A helical minibinder against NusB

The binder covered a mostly helical surface of NusB, a transcription antitermination protein from Pseudomonadota. Aromatic, aliphatic and amide side chains filled the middle of this patch, with charged residues and loops around its rim.

Target sequence: MKTSPRRRAREFAVQALYQCALNGASAVQVAQNIREASDYPRADGELFTALFFGAHDNGGEYMQRIRPLLDRDEKDINPVERAILLMACHELAAMPETPYPVIINEAIEVTKTYGGTDSHKFVNGILDRLAAELRPDDPKRH

Starting binder, 63 residues: LEKVVRRVYQEFAAETDDPEANTKVLFLLFRVLRSMKRELGDGVSEEELERKAREAVERARAQ

All structures and binding effects here were computed, not measured, and may be mistaken. The binder's first helix met the target through E2, R6 and Y9, and its second through T23, L26, F27, F30, L33, R34 and K37. Each round altered the best design so far, called the parent sequence, and swaps were carried forward only where stated.

In round 1, L33→V left predicted affinity about steady. Both leucine and valine rested against the target's Y114, so the shorter hydrophobic side chain apparently covered the ring well enough.

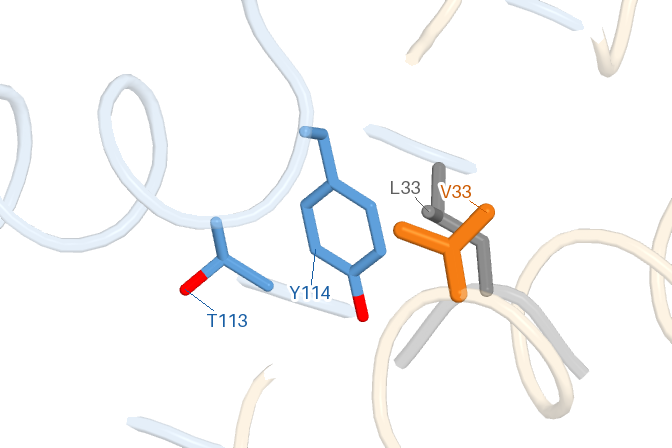
L33→V beside target T113 and Y114, with the old side chain gray, the new one orange and target residues blue. Only one of the repeated predictions is pictured each time, with dashes for its possible hydrogen bonds; some don't hold up in repeat predictions, and the text doesn't count them.

Round 2 paired F30→N with R31→F, which according to the model likely weakened binding greatly. Binder F30 had lain among target Q15, Y18, V80 and Y114, while R31 only grazed target A37. The variant could not be placed reliably. A small amide would plausibly fill that aromatic site poorly, but either swap could have been responsible.

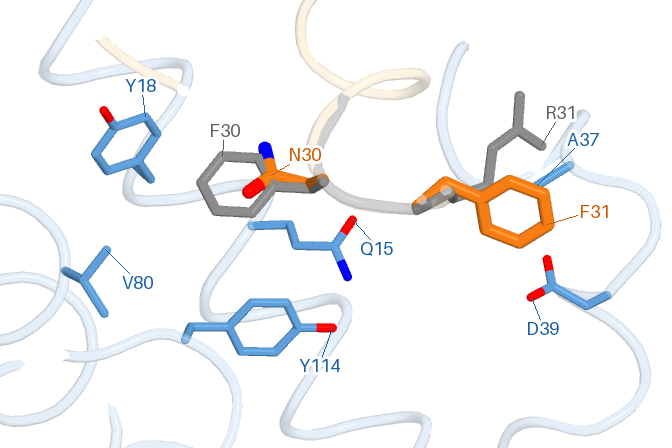
F30→N and R31→F laid onto the parent's pose, with target Q15, Y18, A37, D39, V80 and Y114.

Versus the parent sequence, round 3's E2→Y and L33→Q were predicted to bind worse. Binder E2 had hydrogen-bonded to target Y18 and N78, and L33 had leaned on target Y114. Extra bulk at the first site or polarity at the second may have hurt, though no dependable structure emerged to tell which.

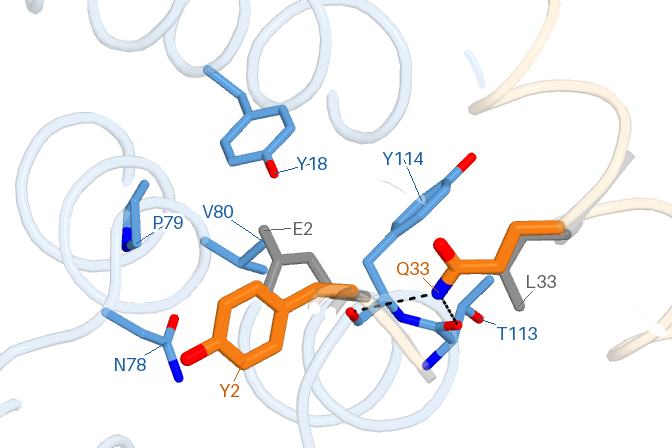
E2→Y and L33→Q with target Y18, N78, V80 and Y114.

In round 4, R34→K with K37→Q made the modelled binder inferior to its parent. Binder R34 had formed a salt bridge with target E11 and a hydrogen bond with T3, while K37 lay against target T113. The new contacts were uncertain. The pair removed a positive charge from this end of the helix, which may have mattered.

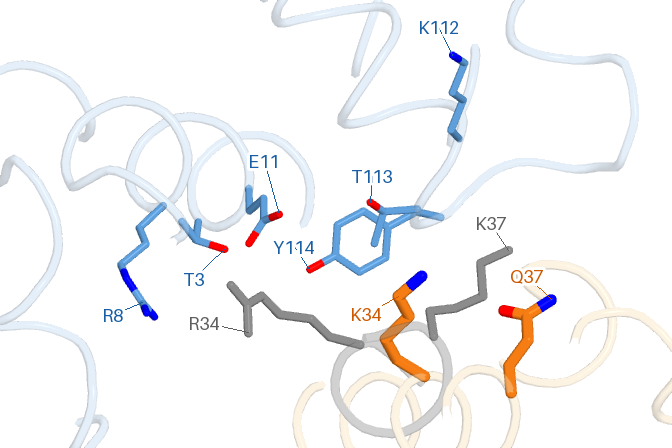
R34→K and K37→Q near target T3, R8, E11 and T113.

The Y9→N and R34→W variant of round 5 came out worse in predicted binding, with no trustworthy pose. Binder Y9 had touched target L22 and hydrogen-bonded to N23, and asparagine may have been too short to do both. Tryptophan, for its part, could not replace the salt bridge to target E11.

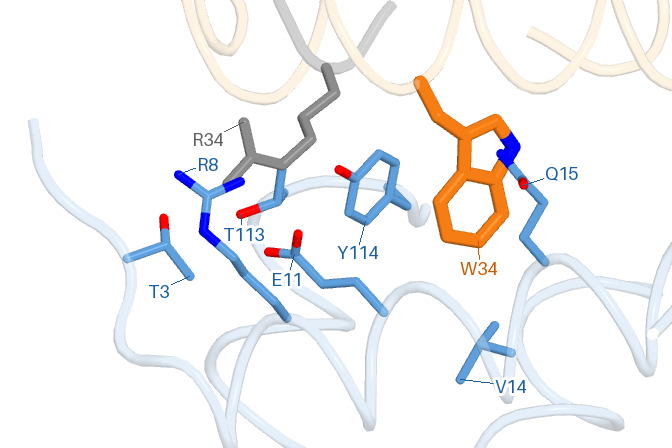
R34→W among target T3, R8, E11, V14 and Y114.

Round 6 modified the binder through E2→D and R34→H, and its computed affinity fell. Its placement was unresolved. Both swaps shortened polar side chains, and histidine is mostly uncharged, so the links to target Y18, N78 and E11 may have suffered.

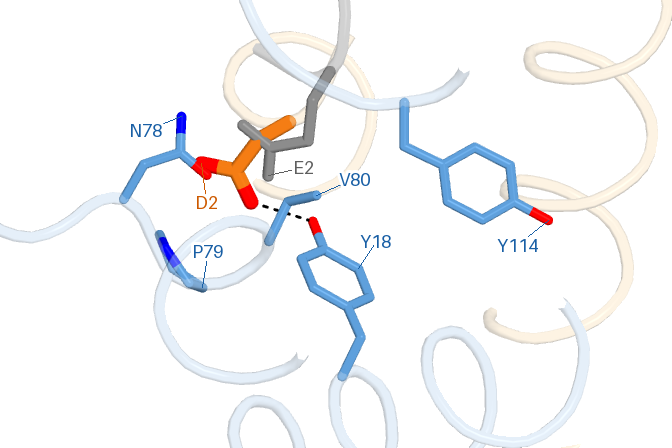
E2→D near target Y18, N78, P79, V80 and Y114.

By the model's account, R6→D and L26→T in round 7 likely diminished binding. Binder R6 had stretched across target L22 and P79, and L26 had nestled against target Y18, Q19 and L22. No clear pose remained, but both replacements offered less nonpolar surface to this patch, a possible cause.

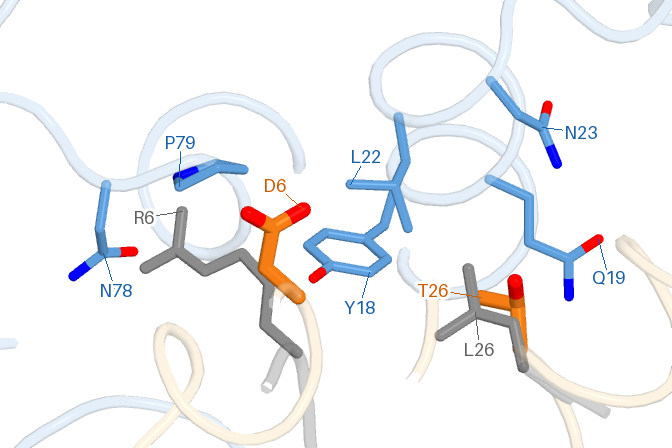
R6→D and L26→T with target Y18, Q19, L22 and P79.

Compared with the parent sequence, E2→D plus K24→L in round 8 was expected to bind worse. Binder K24 had only brushed target N33 and E36, and the variant's contacts could not be established. Aspartate at position 2 had now appeared in two weaker designs, consistent with too short a reach, though it was never tested alone.

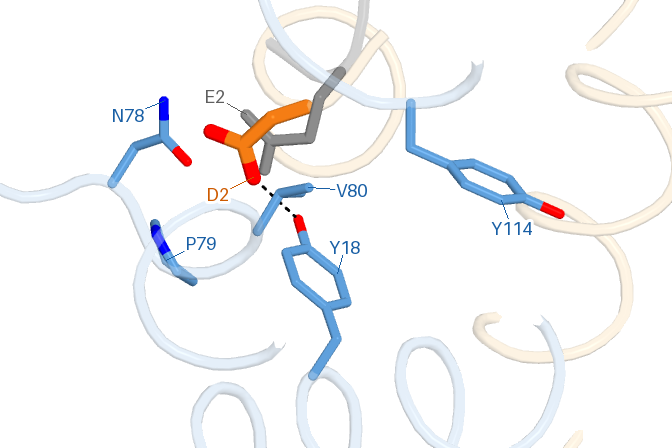
E2→D facing target Y18, N78 and V80.

In round 9, R31→L alone left the binder far inferior in predicted binding, without a credible pose. Binder R31 had scarcely reached target A37, so its contacts did not explain the loss. The result also cautioned against blaming round 2 entirely on the loss of F30.

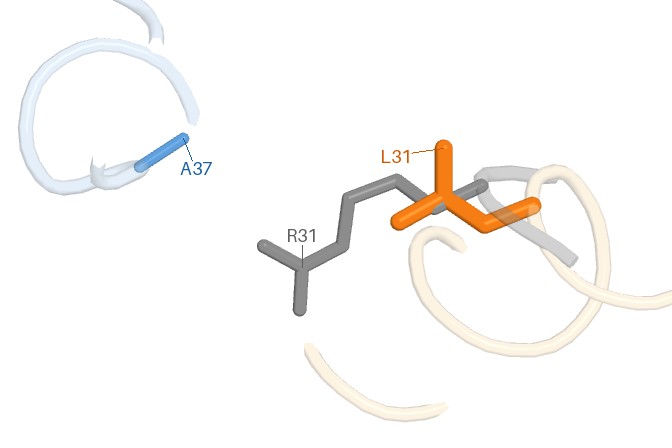
R31→L beside target A37.

The R6→K variant of round 10 bound about the same in the model. Lysine kept the contact with target L22 and gave up the one with P79. A long, positive side chain seemed sufficient here.

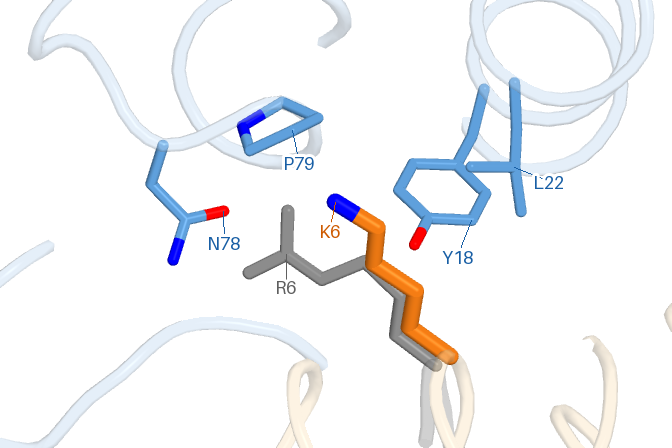
R6→K with target Y18, L22, N78 and P79.

Round 11 introduced R6→Y and R31→T, and predicted affinity dropped. Two arginines were lost, one over target L22 and P79 and the other near A37, and no reliable pose was found. Round 9 made position 31 a reasonable suspect, without clearing the tyrosine.

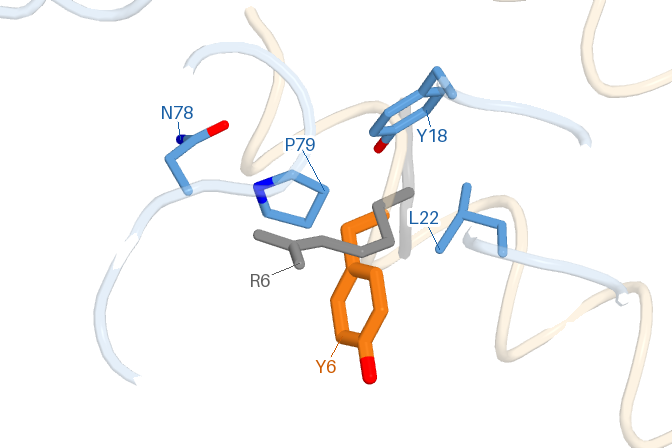
R6→Y near target Y18, L22, N78 and P79.

In round 12, the model indicated that R34→K likely enhanced binding. Lysine retained the salt bridge with target E11 and settled against T113, giving up arginine's contacts with T3 and Y114. It also no longer sat close to the target's positive R8, so reduced repulsion may have helped. Elsewhere, binder T23 gained a hydrogen bond to target N33, while binder L26 lost touch with target L22. The swap entered the parent sequence. Its success alone suggested that K37→Q had been the liability in round 4.

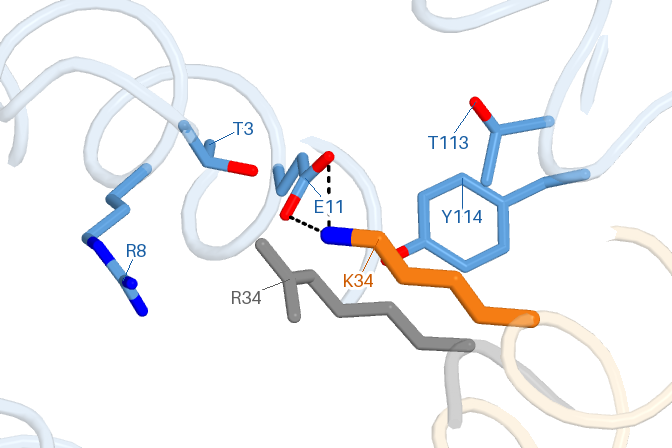
R34→K among target T3, R8, E11, T113 and Y114.

Against this new parent, F27→K and K37→R in round 13 were predicted to bind far better. Binder F27 had contacted target F12, Q15, I34 and A37. Lysine kept all but I34 and added a salt bridge to D39, apparently using its hydrocarbon stem for packing and its tip for charge pairing.

Binder K37 had by then been hydrogen-bonding to the backbone of target K112 and G115. Arginine, with more donors to offer backbone carbonyls, added a bond to T113. Both swaps were kept, and their shares of the gain could not be separated.

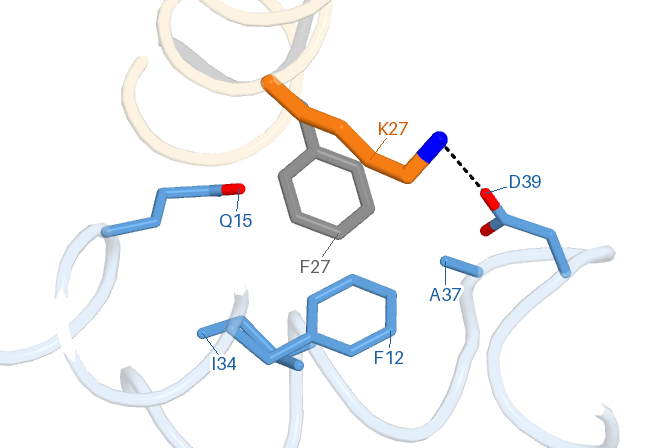
F27→K with target F12, Q15, I34, A37 and D39.

Round 14's E20→D and L33→K made the binder far inferior to the parent sequence in computed binding. Binder D20, like E20, touched target N33 and stayed near the like-charged E36. K33 still lay on target Y114 and added hydrogen bonds to the backbone of Y114 and G115, but binder R37 lost its bond to target T113, and binder P19 its bond to target Q19. The lysine may have competed with R37 for the same stretch of backbone, though the aspartate could also have contributed.

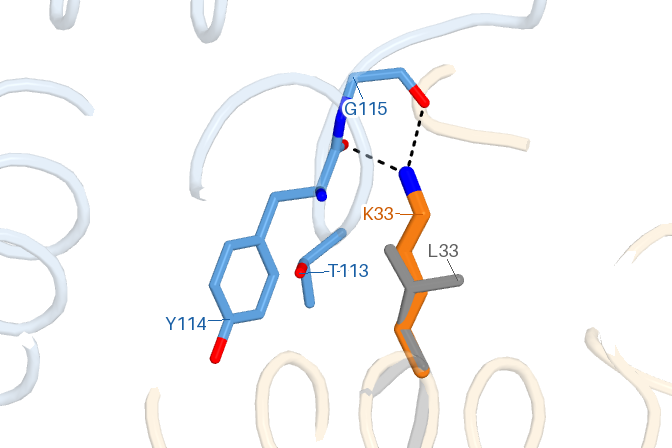
L33→K beside target T113, Y114 and G115.

The E2→Q and P19→V variant of round 15 bound better in the model. Neutral Q2 traded glutamate's hydrogen bond to target Y18 for one to the backbone of Y114, stayed against N78 and V80, and reached G115. In the second helix, V19 kept proline's backbone bond to target Q19, lost the one to N33, and gained packing against A25 and Q29. Binder F30 also picked up target V14. Either swap might have improved the fit, and both were carried forward.

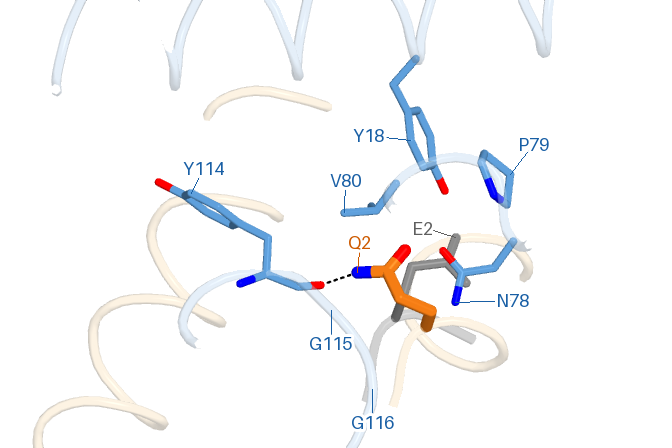
E2→Q with target Y18, N78, V80, Y114 and G115.

Round 16 changed the binder by L26→A, and predicted affinity fell sharply. Leucine had fitted against target Q15, Y18 and Q19, whereas alanine hardly reached Q15. Binder Q10 and K27 also lost contact with target L22 and F12, respectively. This single swap suggested that the middle of the interface needed leucine's bulk.

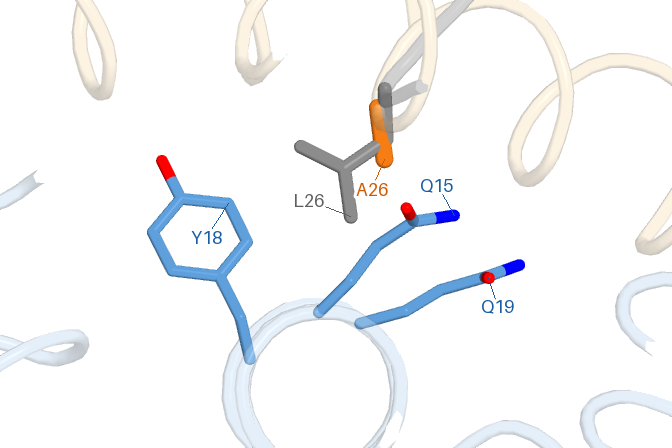
L26→A facing target Q15, Y18 and Q19.

In round 17, the model suggested that F30→S with R37→K likely reduced binding greatly, and it gave no convincing pose. Binder F30 had sat among target V14, Q15, Y18 and Y114, a space serine could hardly fill. Lysine may also have kept fewer of R37's bonds to the target backbone. Neither effect was isolated.

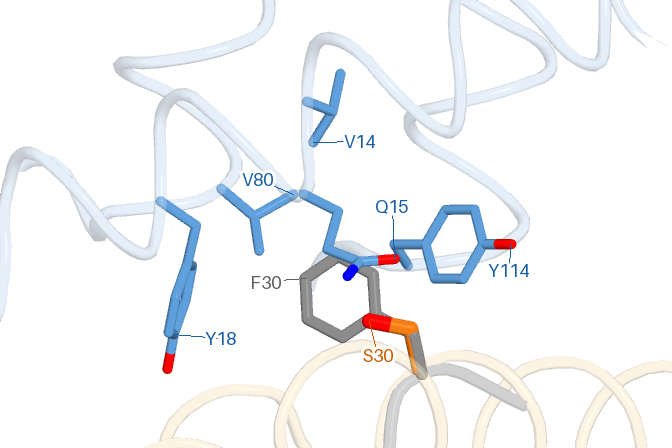
F30→S laid onto the parent's pose, with target V14, Q15, Y18, V80 and Y114.

The best design was that of round 15, carrying E2→Q, P19→V, F27→K, R34→K and K37→R. It had a confidently modelled interface and was predicted to bind far better than the starting binder.

Final sequence: LQKVVRRVYQEFAAETDDVEANTKVLKLLFRVLKSMRRELGDGVSEEELERKAREAVERARAQ

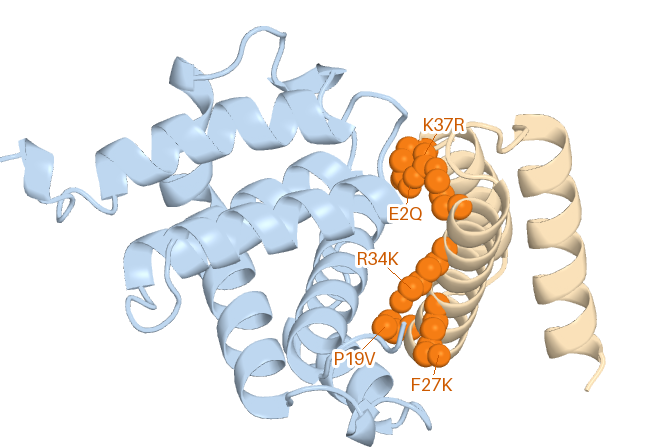
The final complex, with the target pale blue, the binder pale orange and side chains changed from the start as orange spheres.

Overall, the predictions favored a hydrophobic center on the binder's second helix: leucine at 26 against target Q15, Y18 and Q19, phenylalanine at 30 against Y18 and Y114, and leucine or valine at 33 on Y114. Around it they favored positive side chains matched to their partners, with lysine at 34 for target E11 and, as a pair, lysine at 27 for D39 and arginine at 37 for the backbone of K112, T113 and G115. Glutamine at 2 and valine at 19 were favored together, while arginine or lysine at 6 and the retained tyrosine at 9 covered target L22.

The clearest things to avoid, by these predictions, were cutting binder L26 down to alanine and replacing R31, despite its sparse contacts. Small polar residues at 30, polar or charged ones at 33, aspartate at 2 and loss of charge at 34 or 37 were also disfavored, although that evidence came only from paired swaps.